Q: The target is an anti-sigma factor antagonist from a Leptospiraceae bacterium.

Target sequence: MEYTIRDKGIHKIYELVGSLDIYSASKMKKEINAVLDEDDIDSLVLDMSKVTHMDSSGIALIANLQKKMKTAGSKFALLNVTNDIMAVLRLSSLDNFFTIYNSETDLK

Starting minibinder: NDDDDVEEDLGNPELFRFRRAQAAKLERILEAGRRAGREDTREMRLARRLWRSYIRLIRLYRRVVAAQ

Predicted starting complex, target first:
Amino acid sequence: MEYTIRDKGIHKIYELVGSLDIYSASKMKKEINAVLDEDDIDSLVLDMSKVTHMDSSGIALIANLQKKMKTAGSKFALLNVTNDIMAVLRLSSLDNFFTIYNSETDLK
Amino acid sequence: NDDDDVEEDLGNPELFRFRRAQAAKLERILEAGRRAGREDTREMRLARRLWRSYIRLIRLYRRVVAAQ
Repeated sequence: MEYTIRDKGIHKIYELVGSLDIYSASKMKKEINAVLDEDDIDSLVLDMSKVTHMDSSGIALIANLQKKMKTAGSKFALLNVTNDIMAVLRLSSLDNFFTIYNSETDLK
Repeated sequence: NDDDDVEEDLGNPELFRFRRAQAAKLERILEAGRRAGREDTREMRLARRLWRSYIRLIRLYRRVVAAQ
């Protein structure tokens, strides 16, 4: 799992590449939380366009990040969720649980 | 540290209950796919991979709790 970071307005966008498994999700949780602890971030966005696989650990990561952002009064969204990842969310009954945008221009 | 974050998630009883419920749901989905002769669809392959992930984390919870 690799990622790049970019800003768009108030949004800090993490573009994710590869698979979200127990090790990559744990590493990302630690690294993103370090950024959130050092910076006041109003909106966190995960760009999922290059995520090839996601398991139960990836689901726990994105749910944990949403909870952390909501607790801070900040926004959280997924961007460019692929058909396979949407199927994983549907299989978990979580397809309506997250804010999902289909284009970066739709971020509010 | 990475190990601390993993242990906190693995030992969380709310996540354990959630993962058990999800595993049970996926077992029903996989059984239905088997009965319909649809075991080799992409959706069923995703469901099996996801199910294996939940089962692995459920087993690890028991080890974390037993070590306390």

A: All structures and outcomes here come from computation, not from measurement.

Q: How does binding shift when binder aspartate 9 goes to phenylalanine, glutamate 43 to arginine and tyrosine 54 to phenylalanine?

A: It is predicted to shift upward, making this candidate the template for further replacements. Asp9 has no steady contact, whereas Phe9 lies against target Ile22, Ala25, Ser26, Lys29 and Ser57. Phe54 keeps target Ser56 and adds Ile59, while residue 43 stays on target Leu91. Binder Glu14 gains a salt bridge to target Lys67, though binder Lys25 loses two hydrogen bonds. Burying the new ring plausibly helps, but no replacement is isolated.

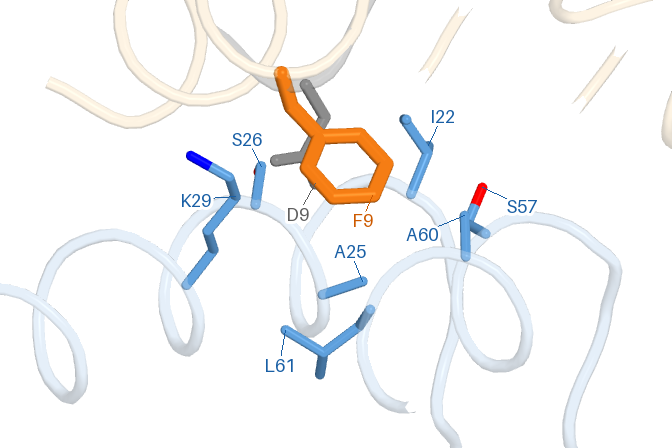
Aspartate 9 to phenylalanine near target Ile22, Ala25 and Ser26, with the old binder overlaid on the new pose (old side chain gray, new orange, target blue). Throughout, dashed lines are the polar contacts of just the one model drawn; the text counts only contacts that most of the models share.

Q: Would you expect phenylalanine 9 to valine, leucine 50 to lysine and phenylalanine 54 to tyrosine to loosen the binder's hold?

A: Yes, the predicted hold loosens greatly, with no reliable pose. Valine may be too short to replace Phe9, and lysine brings charge to where Leu50 meets the target's hydrophobic Ile59 and Val88. Their effects can't be separated from that of restoring Tyr54.

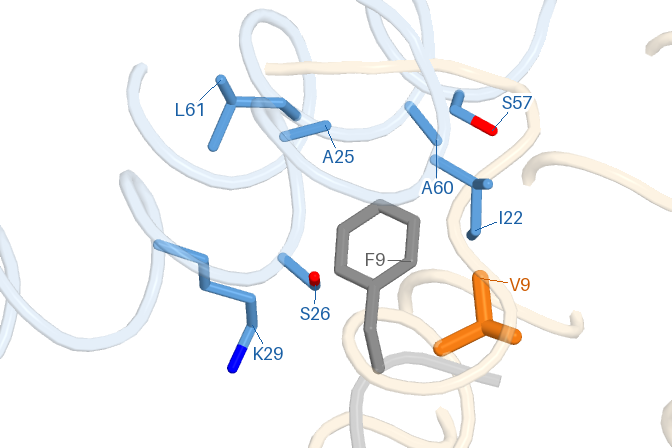
Phenylalanine 9 to valine, overlaid on the template's pose near target Ile22, Ala25 and Ser26.

Q: Tell me what binder leucine 15 to asparagine does to affinity.

A: It lowers the predicted affinity. Leu15 rests against target Lys29, Ala60 and Asn64, while Asn15 only hydrogen-bonds to Asn64. That exchange probably gives up more in nonpolar packing than it recovers.

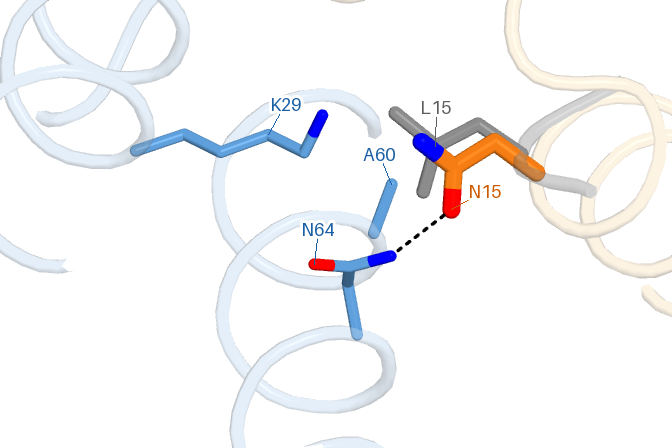
Leucine 15 to asparagine beside target Lys29, Ala60 and Asn64.

Q: Do valine 6 to methionine, lysine 25 to glutamate and phenylalanine 54 to leucine give the target a stronger partner than the template?

A: No, a much weaker one is predicted, and its placement is uncertain. In the template, Val6 touches target Ile22 and Tyr23, Lys25 hydrogen-bonds to the backbone of target Ser92, and Phe54 covers target Ser56 and Ile59. Glutamate cannot donate that bond, but the longer methionine or the lost ring could also matter.

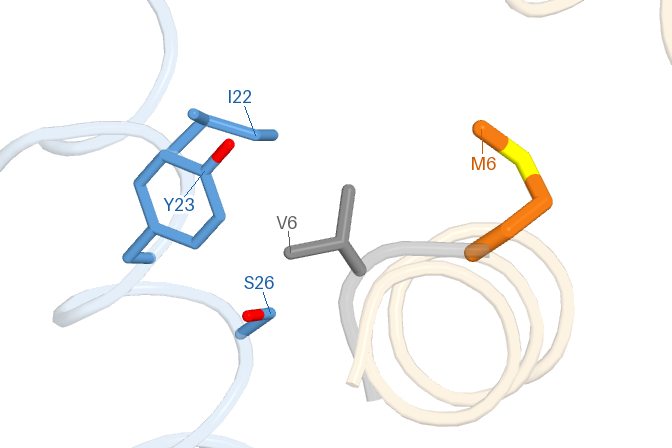
Valine 6 to methionine, overlaid on the template's pose near target Ile22, Tyr23 and Ser26.

Q: Does binding shift with binder valine 6 to serine, phenylalanine 9 to tyrosine and arginine 43 to tryptophan?

A: It shifts sharply downward in the prediction, leaving no trustworthy arrangement. Serine offers target Ile22 less nonpolar surface, tyrosine may bury an unpaired hydroxyl at the Phe9 site, and tryptophan adds bulk beside target Leu91. Any of these could be responsible.

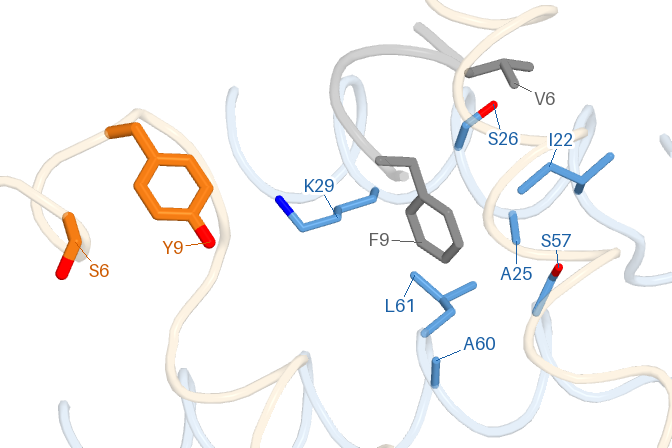
Phenylalanine 9 to tyrosine and valine 6 to serine, overlaid on the template's pose near target Ile22, Ala25 and Ser26.

Q: Would leucine 50 to phenylalanine loosen the binder's hold?

A: Yes, the modelled hold is far looser, and no dependable pose emerges. Leu50 sits against target Ile59 and Val88. Phenylalanine is also hydrophobic, so this lone replacement suggests that size and shape matter here too.

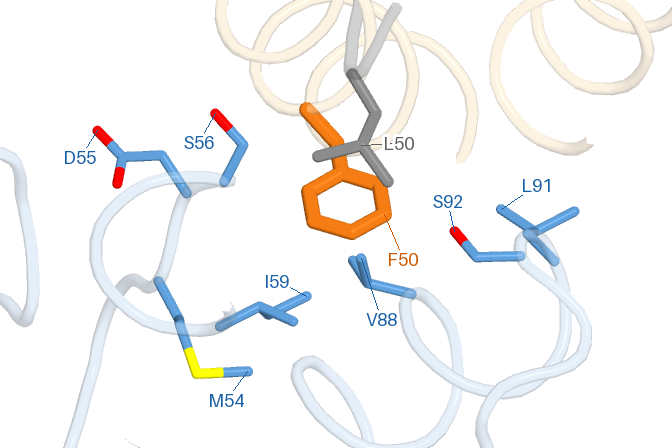
Leucine 50 to phenylalanine near target Ile59, Val88 and Leu91.

Q: What do binder aspartate 5 to glutamate, leucine 15 to phenylalanine and leucine 50 to lysine do to affinity?

A: They greatly lower the expected affinity, and the binder has no clear placement. Glutamate keeps the charge that pairs Asp5 with target Lys30. The likelier suspects are a ring crowding target Ala60 and a charge beside target Val88, though neither is tested alone.

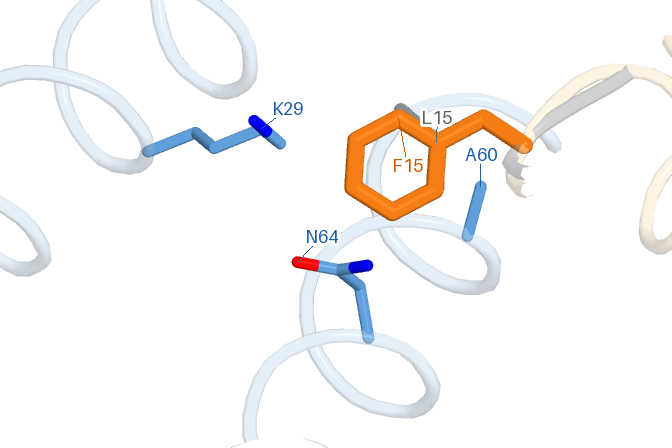
Leucine 15 to phenylalanine, overlaid on the template's pose near target Lys29, Ala60 and Asn64.

Q: Does binder phenylalanine 18 to leucine make a stronger partner?

A: No, a far weaker one, by prediction. Phe18 covers target Ile59, Ala60 and Ala63, but Leu18 makes no lasting contact. Binder Phe9 also loses target Ile22, Ala25 and Ser26, despite new hydrogen bonds elsewhere. The ring at 18 seems to help seat the binder as a whole.

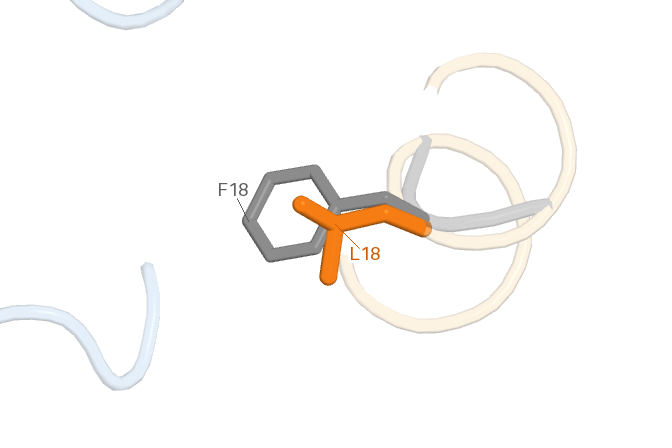
Phenylalanine 18 to leucine, with the old binder overlaid on the new pose and no target residue near enough to draw.

Q: Which way does binding shift with binder leucine 10 to alanine, asparagine 12 to lysine and leucine 26 to tyrosine?

A: Steeply downward, as computed. Ala10 loses leucine's contact with target Ile22, and Lys12 puts a like charge near target Lys29. Tyr26 keeps target Leu91 and adds packing and a hydrogen bond with Ser92, but binder Glu14 loses its salt bridge. Lost packing and repulsion may together outweigh the gains.

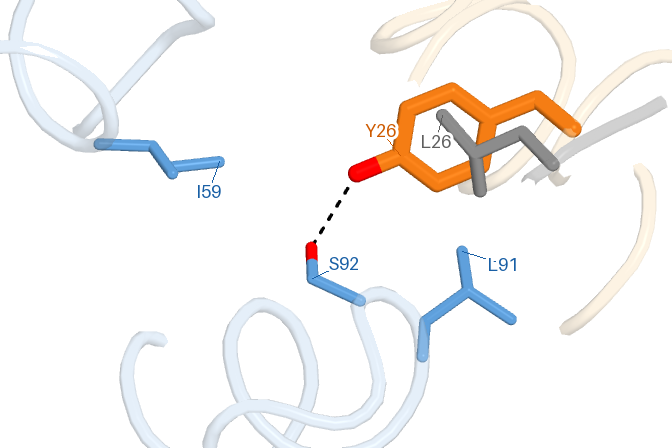
Leucine 26 to tyrosine near target Ile59, Leu91 and Ser92.

Q: Would you expect lysine 25 to histidine to loosen the binder's hold?

A: No, it is predicted to tighten it, and this candidate becomes the template. Lys25 hydrogen-bonds to the backbone of target Ser92. His25 instead packs against that serine and hydrogen-bonds to target Ser93 and the Leu91 backbone, while binder Gln22 also settles against Ser92. A compact polar ring apparently suits this helix end better than a flexible lysine.

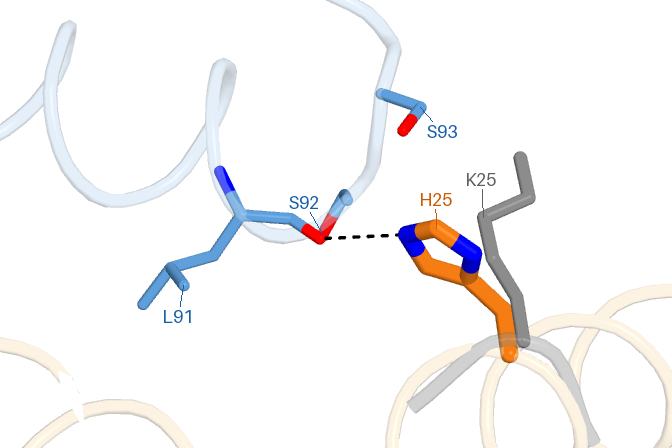
Lysine 25 to histidine beside target Leu91, Ser92 and Ser93.

Q: Tell me what binder phenylalanine 18 to valine does to affinity.

A: The computed affinity drops. Val18 keeps target Ala60 but loses Ile59 and Ala63, and the salt bridge from binder Glu14 disappears. Like leucine, valine seems unable to stand in for the broad ring. The contacts don't explain why this smaller residue costs less.

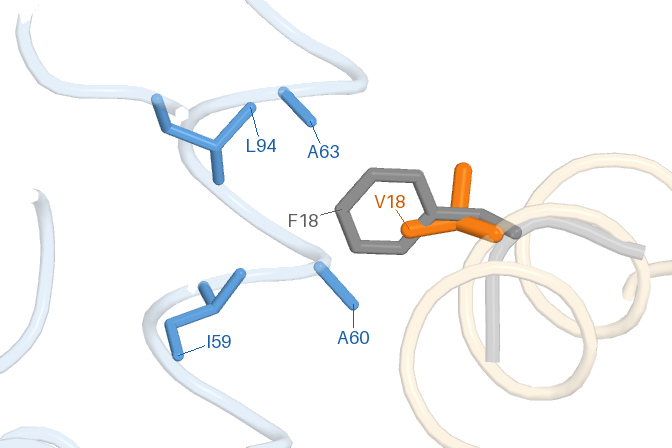
Phenylalanine 18 to valine near target Ile59, Ala60 and Ala63.

Q: Do binder leucine 15 to phenylalanine, leucine 26 to phenylalanine and alanine 47 to leucine make a stronger partner?

A: No, the model gives a much weaker one, without a credible pose. All three add bulk, residue 15 near target Ala60 and the others around target Leu91. Crowding is plausible, but can't be pinned on one position.

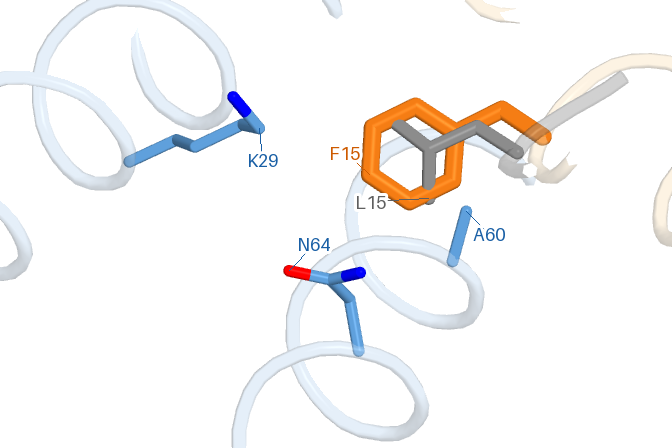
Leucine 15 to phenylalanine near target Lys29, Ala60 and Asn64.

Q: How does binding shift with binder leucine 26 to phenylalanine, arginine 42 to proline and leucine 57 to phenylalanine?

A: Predicted binding shifts upward, and all three carry into the template. Phe26 keeps target Leu91 and adds Ser92, while Phe57 trades target Ser56 and Ser57 for Ile22. Residue 42 has no steady contact either way. Binder Phe9 gains target Leu61, although His25 loses its bond to target Ser93. Better hydrophobic packing may explain the shared gain, and Phe26 evidently need not crowd the interface.

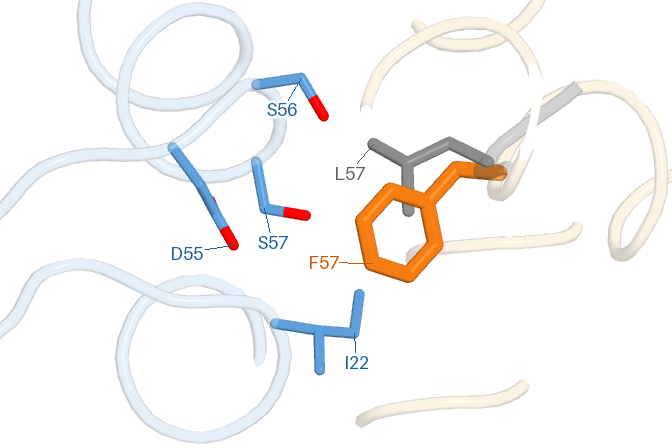
Leucine 57 to phenylalanine near target Ile22, Ser56 and Ser57.

Q: Would aspartate 2 to glutamate, leucine 15 to asparagine and phenylalanine 57 to leucine loosen the binder's hold?

A: Yes, the expected hold loosens. Glu2 gains a contact with target Tyr23, but Asn15 merely grazes target Lys29 and Asn64, and Leu57 meets target Ser56 instead of Ile22. Binder Phe18 also loses target Ala60. Asn15 is unfavorable on its own, so the loss can't simply be assigned to Leu57.

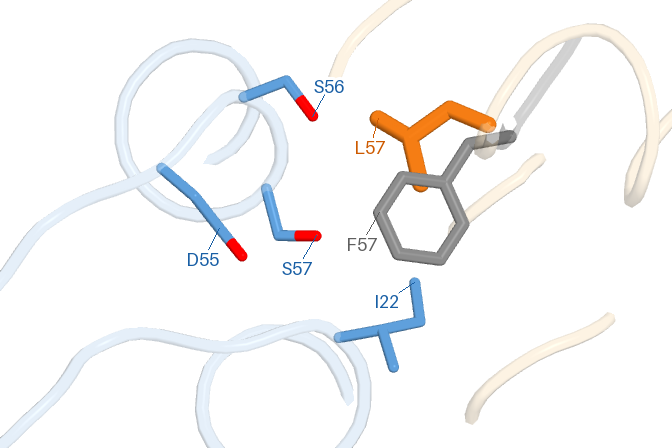
Phenylalanine 57 to leucine near target Ile22, Ser56 and Ser57.

Q: What do binder glutamate 14 to tyrosine, serine 53 to arginine and phenylalanine 57 to leucine do to affinity?

A: They lower predicted affinity drastically, and the pose is unresolved. Tyrosine cannot form Glu14's salt bridge with target Lys67, arginine may not fit where Ser53 hydrogen-bonds to target Ser56, and leucine removes the ring beside target Ile22. Their separate costs are unknown.

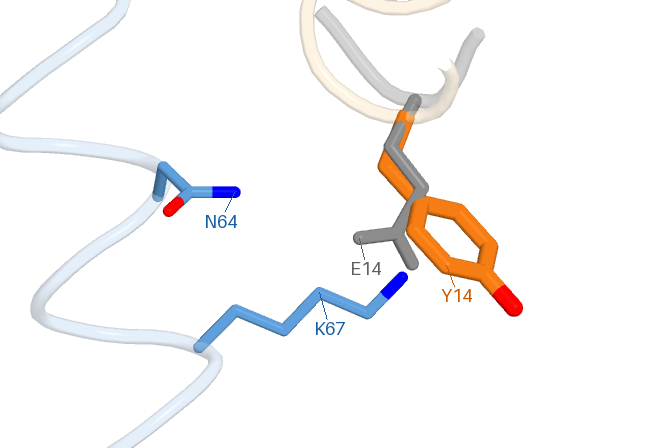
Glutamate 14 to tyrosine, overlaid on the template's pose near target Asn64 and Lys67.

Q: Do binder phenylalanine 9 to serine, isoleucine 29 to methionine and serine 53 to leucine give the target a stronger partner?

A: No, a far weaker one is predicted, with no convincing placement. Ser9 gives up the ring's broad packing, Leu53 lacks the hydroxyl that bonds to target Ser56, and Met29 changes the shape facing target Leu91. The first two look costlier, though that is inference.

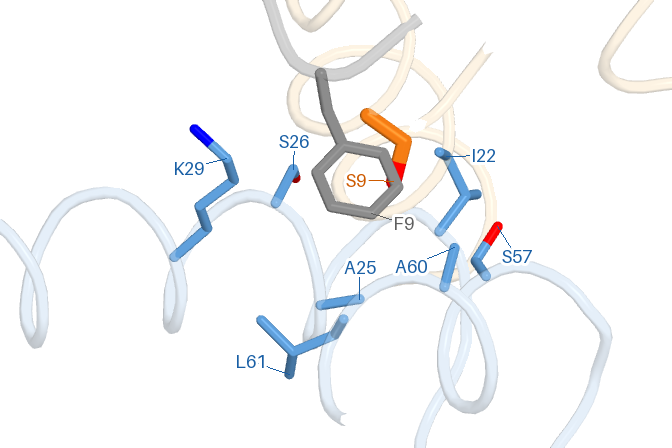
Phenylalanine 9 to serine, overlaid on the template's pose near target Ile22, Ala25 and Leu61.

Q: Which design comes out best overall?

A: The template carrying Phe9, His25, Phe26, Pro42, Arg43, Phe54 and Phe57. It is predicted to bind far better than the starting design, with a confidently modelled interface.

Its sequence: NDDDDVEEFLGNPELFRFRRAQAAHFERILEAGRRAGREDTPRMRLARRLWRSFIRFIRLYRRVVAAQ

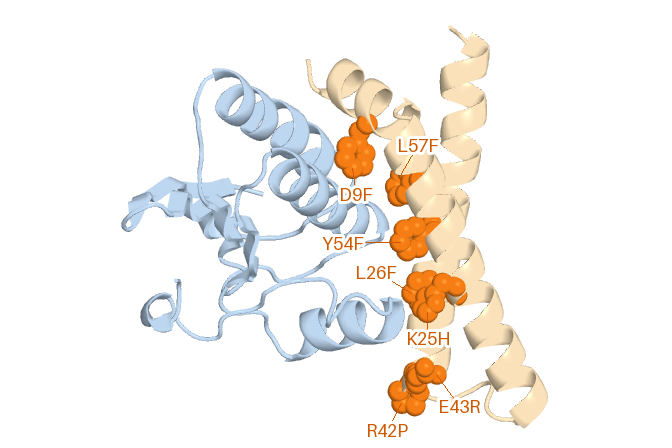
The final complex, with the target pale blue, the binder pale orange and side chains differing from the start as orange spheres.

Q: What does this target want from a binder?

A: The predictions favor close hydrophobic packing with a few well-placed polar groups. Single replacements give the firmest evidence: binder Phe18 over target Ile59, Ala60 and Ala63, Leu15 against target Lys29, Ala60 and Asn64, Leu50 on target Val88, and His25 at target Leu91 and Ser92.

Grouped replacements lend weaker support to the rest. Binder Val6, Phe9, Leu10 and Phe57 gather around target Ile22, Phe54 covers target Ser56 and Ile59, and Phe26, Ile29 and Ala47 flank target Leu91. Binder Ser53 hydrogen-bonds to target Ser56, while Asp5 and Glu14 pair with target Lys30 and Lys67.

On the binder, the predictions argue against smaller aliphatic residues at 18, asparagine at 15 and phenylalanine at 50. More tentatively, they disfavor lysine at 12 or 50, a ring at 15, bulk at 53 and giving up phenylalanine at 9.